Researcher: A lone cysteine sits in a loop of this site, beside helices bearing leucines and charged residues. The target is a DUF2200 domain-containing protein from Lactobacillaceae.

Target sequence: MASPKIFDLTTAKLYQLYLNKVLRKDHTEEELDQILVWLWDDNIDMSDFKQSNMTLRELIGSTPINSNASLIKGVVCGVRIEDIEDHDMQVLRYMDKLVDELAKGKKMASIIRT

Starting minibinder: SEEERLIDEAISEAENLIMKLIGAPKSEQEDALRELEKKYSPKIAKQIRQTYEIFKKEVEEALRQ

Here is the predicted structure of the unmutated complex.
Amino acid sequence: MASPKIFDLTTAKLYQLYLNKVLRKDHTEEELDQILVWLWDDNIDMSDFKQSNMTLRELIGSTPINSNASLIKGVVCGVRIEDIEDHDMQVLRYMDKLVDELAKGKKMASIIRT
Amino acid sequence: SEEERLIDEAISEAENLIMKLIGAPKSEQEDALRELEKKYSPKIAKQIRQTYEIFKKEVEEALRQ
């Protein structure tokens, strides 16, 4: 089954979309980096992530995420994250949820699940 | 102001919706937009639709490159 078109985005393009969103809400590039580094369990190089032509499909398929990512629960994009069975879709929604929380002003200590 | 806060929220929700619906059939996108618009005043609903179309084009361009 062909994966959704959104997975054809490169990491650089996804990063720019997220950055524009958080900057518009008066949050910083550093805060965005912090949540992404946490989710990807320091398995990404942020300078590469920001400039890479690697697709999201490739990234998610090859890169482990933080074992505490399963603590990310609730609704984003009209879907309940804990109910998502497809791994690739769930990881995308994890990123969407964390960015949404930052954009809405949630404290970093609450966004980072420990 | 409260209106500015609601507009900011609506913009964020429109952007989230694109992340879900890029590449989906037009009818699915329209249904989702109408449901989102119901949560806001007619003025803000107009802003939602404008934001959706602008951001959709941005994401589509990103996907072509």

Modeller: Every structure and outcome here is computed, and none is measured in an assay. Mutations are on the binder, contact partners are on the target, and each candidate is compared with the running best.

Researcher: Take lysine in place of Asn16, phenylalanine in place of Leu63 and alanine in place of Gln65. Asn16 hydrogen-bonds to target Lys21 and Asp100, Leu63 rests against Lys5, Asp8 and Leu9, and Gln65 hydrogen-bonds to Lys13.

Modeller: The trio is predicted to be very harmful. No reliable binding arrangement emerges, and the blame cannot be divided.

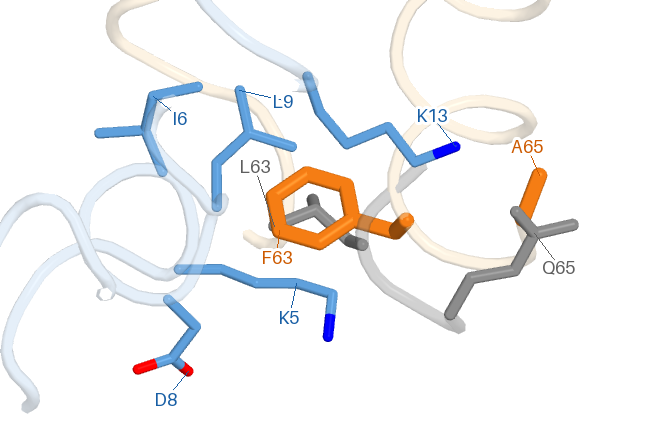
Phe63 and Ala65 near target Leu9 and Lys13, with old side chains gray, new ones orange and target residues blue. Here and below, any dashes link polar atoms that lie close in one sampled model; some don't hold up in repeat predictions, and the text doesn't count them.

Researcher: What about phenylalanine in place of Met19, which lies against target Ile6?

Modeller: It is predicted to be harmless. The ring also reaches Leu14, Leu17 and Tyr18, yet brings no clear gain, so Met19 stays.

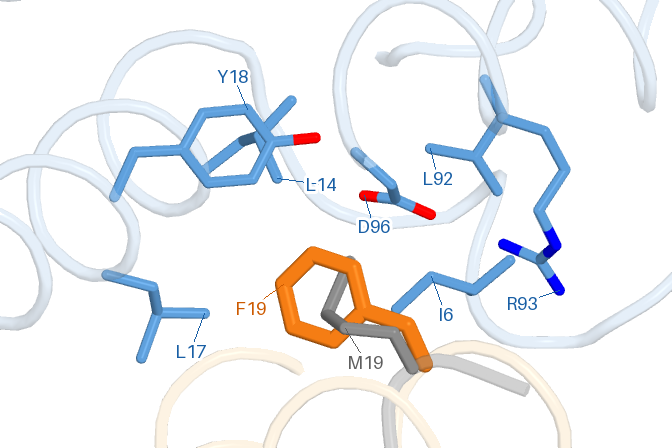
Phenylalanine replacing Met19, with target Ile6, Leu14 and Tyr18.

Researcher: And lysines in place of Met19 and Ile22, both touching target Ile6?

Modeller: Expect a much weaker binder, with no dependable placement. Charges probably suit this hydrophobic patch poorly.

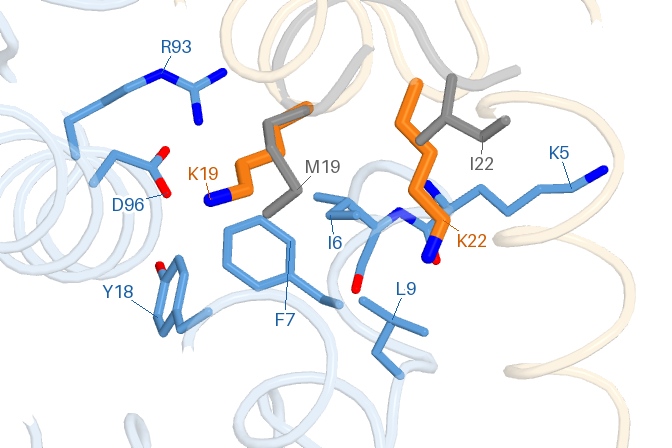
Lys19 and Lys22 overlaid on the earlier pose, near target Ile6.

Researcher: Valine in place of Ile18, a first-helix residue with no lasting target contact?

Modeller: It greatly outperforms in silico and becomes the running best. Valine makes no steady contact either, but binder Glu15 gains a salt bridge to Lys21, while Asn16 gains packing on Val76 and a backbone hydrogen bond to Arg93. Other contacts disappear, including Glu13's bridge to Lys104. The smaller side chain may let the helix settle differently.

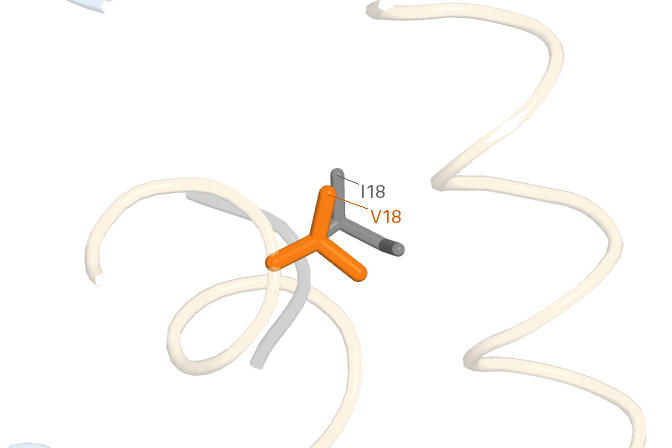
Valine replacing Ile18, with no target residue close enough to draw.

Researcher: Asparagine in place of Lys20, now against target Arg93, with lysine in place of Leu63, still against Lys5, Asp8 and Leu9?

Modeller: This candidate underperforms badly in silico, and its position is uncertain. Lysine beside target Lys5 could be unfavorable, but either mutation may be responsible.

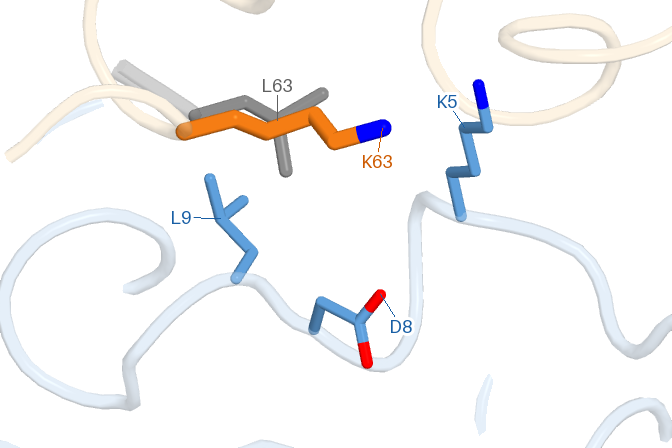
Lysine replacing Leu63, with target Lys5, Asp8 and Leu9.

Researcher: Aspartate in place of Ser12, which grazes target Lys21, Asp100 and Lys104, plus phenylalanine in place of Leu63?

Modeller: Together they are predicted to be very harmful. Asp12 bridges to Arg24 and Lys25, and Phe63 adds Ile6, but binder Asp8 loses Lys25 and Asn16 loses Val76 and Arg93. The new contacts seem to displace existing ones.

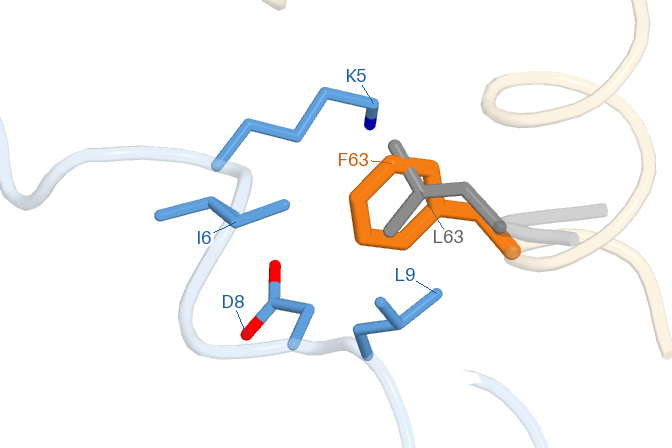
Phenylalanine replacing Leu63, with target Lys5, Ile6 and Leu9.

Researcher: Tyrosine in place of that same third-helix Leu63, alone?

Modeller: A far weaker binder is expected. Tyrosine keeps leucine's partners and hydrogen-bonds to the backbone of Lys5 and Ile6. However, binder Asn16, Leu17 and Ile22 each lose a contact, suggesting that the ring shifts the binder.

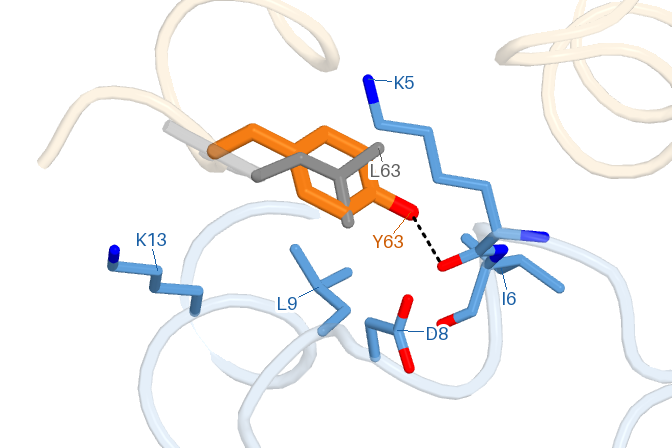
Tyrosine replacing Leu63, with target Lys5, Ile6 and Leu9.

Researcher: Lysine in place of binder Asp8, which forms a salt bridge with target Lys25?

Modeller: It underperforms in silico. Lys8 only brushes Lys25, and replacing an attraction with like charges is the likely cost.

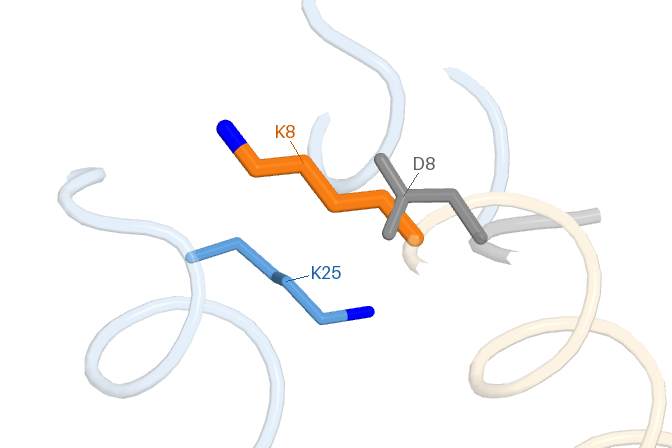
Lysine replacing Asp8, with target Lys25.

Researcher: Alanine in place of Glu9 and phenylalanine in place of Glu13? They hardly reach target Lys104 and Cys77, respectively.

Modeller: The pair is predicted to be harmless, leaving the running best unchanged. Ala9 has no stable partner and Phe13 leans on Cys77. Neither glutamate appears essential here.

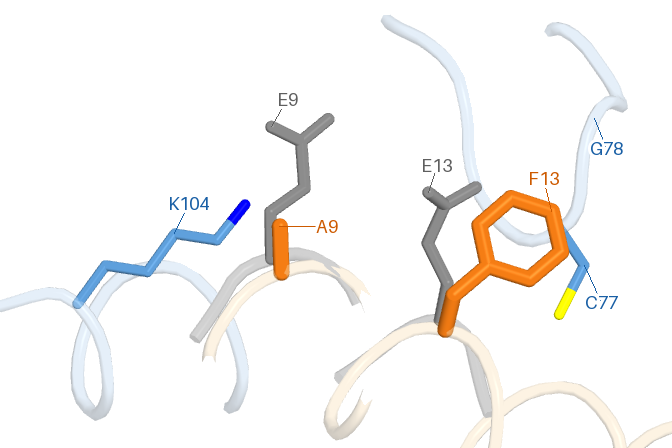
Ala9 and Phe13, with target Cys77, Gly78 and Lys104.

Researcher: Methionine in place of Asp8, arginine in place of Glu13 and glutamine in place of Leu63? These residues touch target Lys25, the edge of Cys77 and the Leu9 patch.

Modeller: The combination is expected to be a much weaker binder, without a trustworthy pose. Removing a salt bridge and a hydrophobic contact together may explain it.

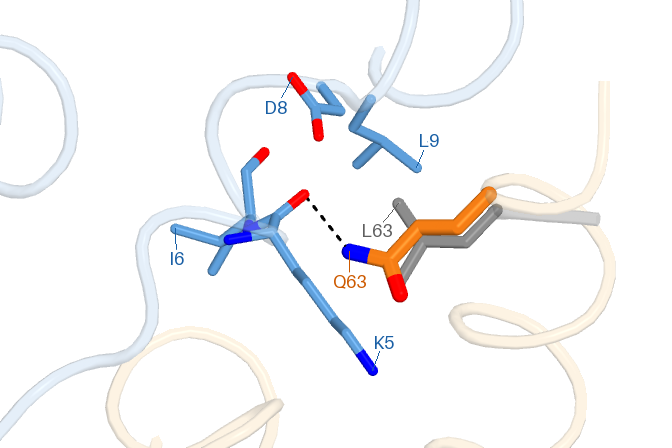
Glutamine replacing Leu63, with target Lys5, Asp8 and Leu9.

Researcher: Glutamate in place of Ala62, which sits against target Lys13?

Modeller: In silico it underperforms heavily. Glu62 still packs there and makes a backbone hydrogen bond, but no salt bridge, while binder Gln65 loses its bond to Lys13. The spot may favor a small residue.

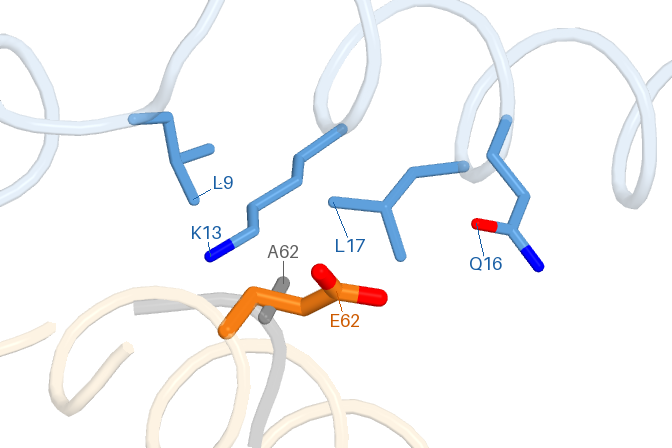
Glutamate replacing Ala62, with target Leu9, Lys13 and Leu17.

Researcher: Arginine in place of Asn16 and phenylalanine in place of Lys20? Asn16 contacts target Val76, Arg93, Asp96 and Asp100, and Lys20 contacts Arg93.

Modeller: These are predicted to be harmful. Phe20 adds Met89. Arg16 bridges to Asp100 but loses Arg93 and Asp96 and approaches the positive Lys104, which may outweigh the bridge.

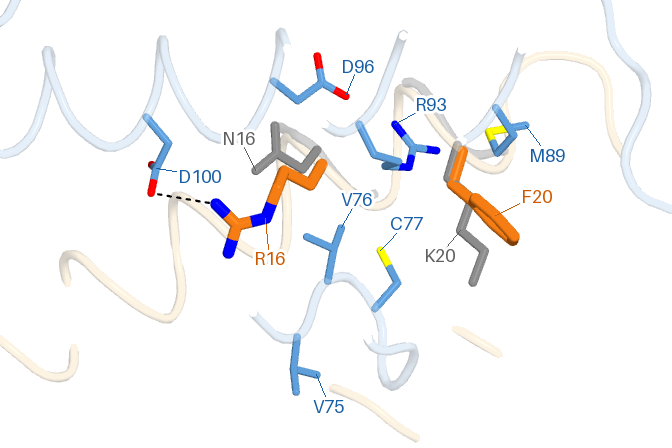
Arg16 and Phe20, with target Val76, Met89, Arg93 and Asp100.

Researcher: Isoleucine in place of Glu13, at the edge of target Cys77, and phenylalanine in place of that same Asn16?

Modeller: The candidate outperforms in silico and is the new running best. Ile13 scarcely meets Cys77. Phe16 spreads over Val76, Asp96 and Asp100, keeping the backbone bond to Arg93, and binder Ser12 gains a hydrogen bond to Lys104. The ring plausibly fills the space better, though it is not isolated here.

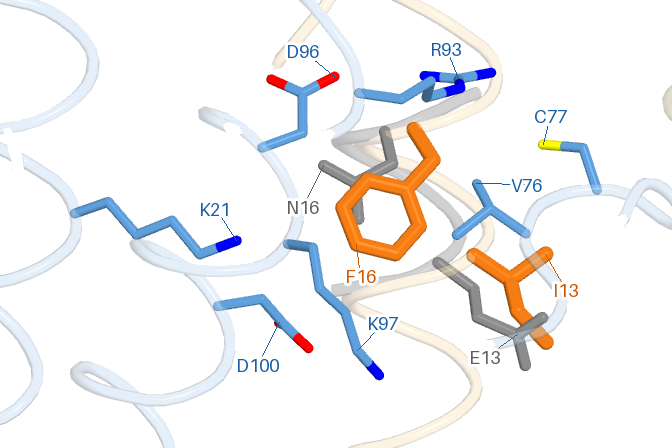
Ile13 and Phe16, with target Val76, Cys77, Asp96 and Asp100.

Researcher: Threonine in place of Ser12, isoleucine in place of Phe16 and phenylalanine in place of Lys20? Ser12 bonds to target Asp100 and Lys104, Phe16 sits as you describe, and Lys20 now skims Arg93.

Modeller: The set is predicted to be very harmful. Thr12 keeps both bonds and Phe20 packs against Met89 and Arg93. Ile16 touches Val76, Cys77 and Arg93 but leaves both aspartates, one possible cause.

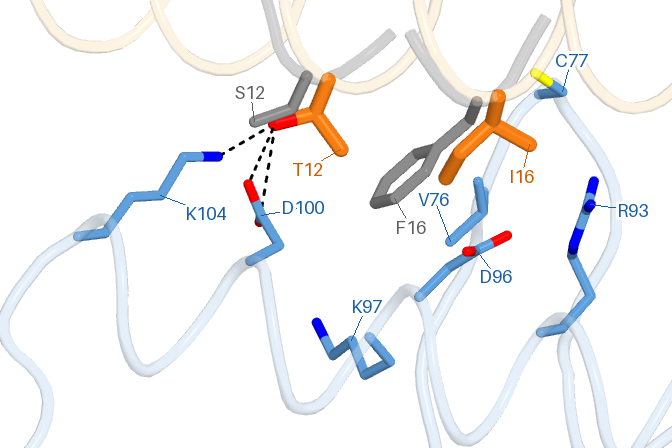
Thr12 and Ile16, with target Val76, Asp100 and Lys104.

Researcher: Glutamate in place of Ile13, phenylalanine in place of Met19 and glutamate in place of Lys20? The old residues skim target Cys77, rest on Ile6 and skim Arg93, respectively.

Modeller: This is expected to be a stronger binder, and all three carry forward. The restored Glu13 hydrogen-bonds to the Cys77 backbone. Phe19 nestles among Ile6, Leu14, Leu17, Tyr18, Leu92 and Asp96, while Glu20 touches Met89 and bridges to Arg93. Charge matching and fuller packing may both contribute, although Phe19 alone makes no difference in the starting design.

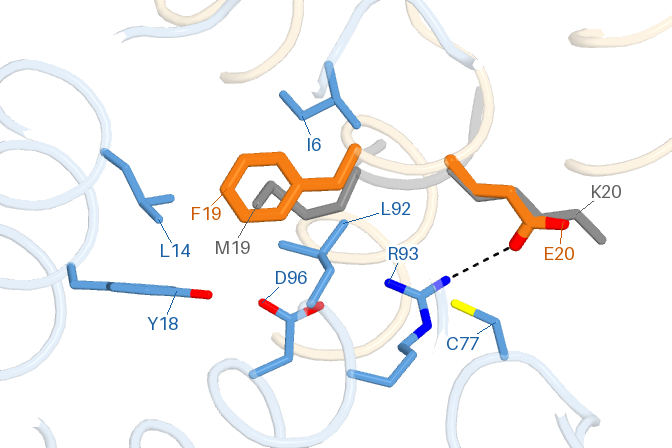
Phe19 and Glu20, with target Ile6, Tyr18, Leu92 and Arg93.

Researcher: Glutamate in place of Asp8, paired with target Lys25, and methionine in place of Ser12, now bonded to Lys21, Asp100 and Lys104?

Modeller: They underperform in silico. Glu8 preserves the salt bridge, whereas Met12 merely packs against Asp100. Losing the serine's hydrogen bonds is the likelier cause.

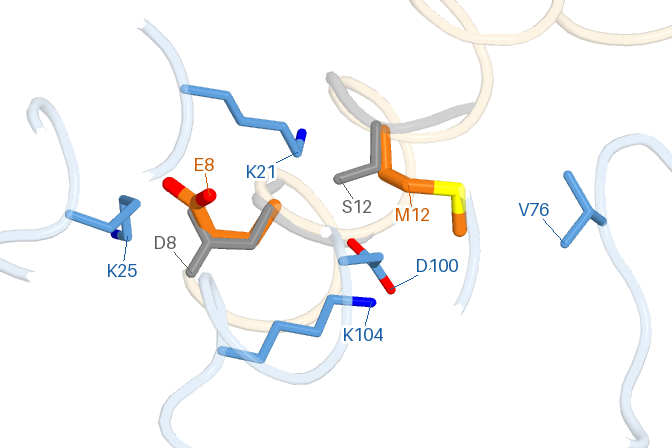
Glu8 and Met12, with target Lys21, Lys25, Asp100 and Lys104.

Researcher: Alanine in place of Glu58, which only brushes target Leu17?

Modeller: That is predicted to be harmless. Alanine's contact is equally faint, suggesting a peripheral position, and Glu58 stays.

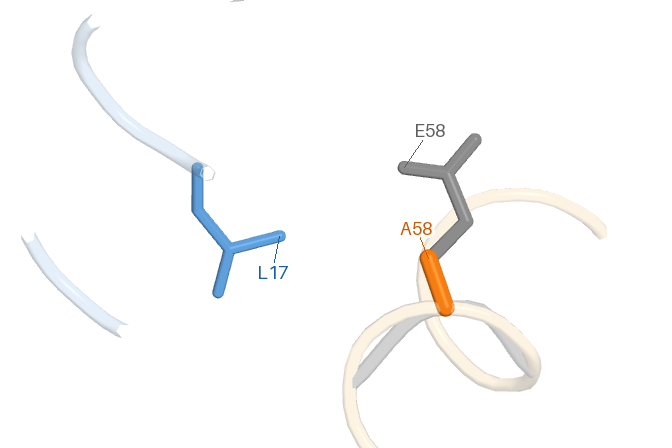
Alanine replacing Glu58, with target Leu17.

Researcher: Isoleucine alone in place of Phe16, which covers target Val76, Asp96 and Asp100?

Modeller: A weaker binder is expected. Ile16 packs against Val76, Cys77, Arg93 and Asp96, but loses Asp100 and the backbone bond to Arg93. A branched side chain apparently fits less well than the flat ring.

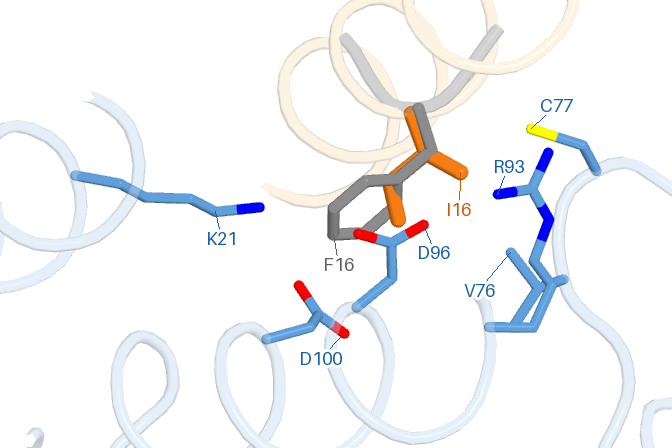
Isoleucine replacing Phe16, with target Val76, Cys77 and Asp100.

Researcher: And glutamate in place of the same Phe16?

Modeller: It is predicted to be very harmful. Glu16 keeps Val76 but sits close to Asp100, probably repelling it. Binder Ser12, Glu13 and Phe19 also lose their contacts with Lys21, Cys77 and Tyr18, respectively.

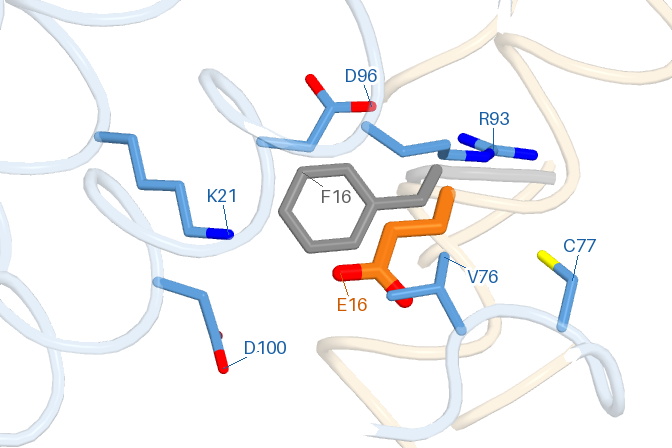
Glutamate replacing Phe16, with target Val76, Asp96 and Asp100.

Researcher: Which design comes out best overall?

Modeller: The one with Phe16, Val18, Phe19 and Glu20. It far outperforms the start in silico, and its interface is predicted with confidence.

Final sequence: SEEERLIDEAISEAEFLVFELIGAPKSEQEDALRELEKKYSPKIAKQIRQTYEIFKKEVEEALRQ

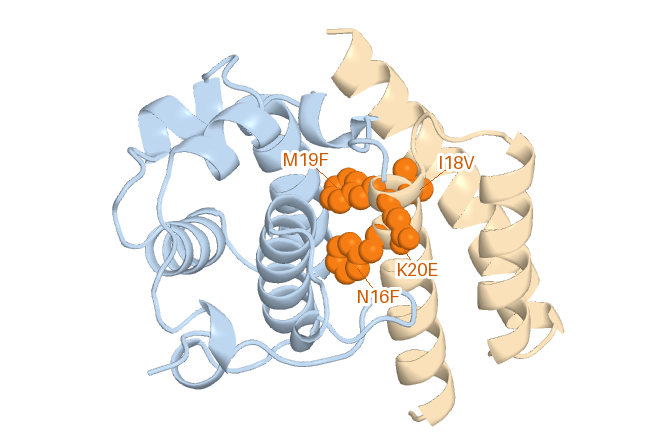
The final complex, with the target pale blue, the binder pale orange and side chains differing from the start as orange spheres.

Researcher: What does this target want from a binder?

Modeller: The predictions favor a first helix with a hydrophobic center: Phe16 over target Val76, Asp96 and Asp100, binder Leu17 against Cys77, and Phe19 in the patch around Ile6 and Tyr18, with Ile22 alongside. Behind them, valine is preferred to isoleucine at position 18.

Around that center, they favor acids at binder positions 8, 15 and 20, facing target Lys25, Lys21, Arg24 and Arg93, and a small hydrogen-bonding Ser12. On the third helix, they favor keeping Ala62 against Lys13 and Leu63 against the Leu9 patch, while position 58 tolerates alanine.

They disfavor lysine at 8, glutamate at 16 or 62, tyrosine at 63, and lysines at 19 and 22 together. Extra local contacts are no guarantee of better predicted binding, especially when contacts elsewhere give way.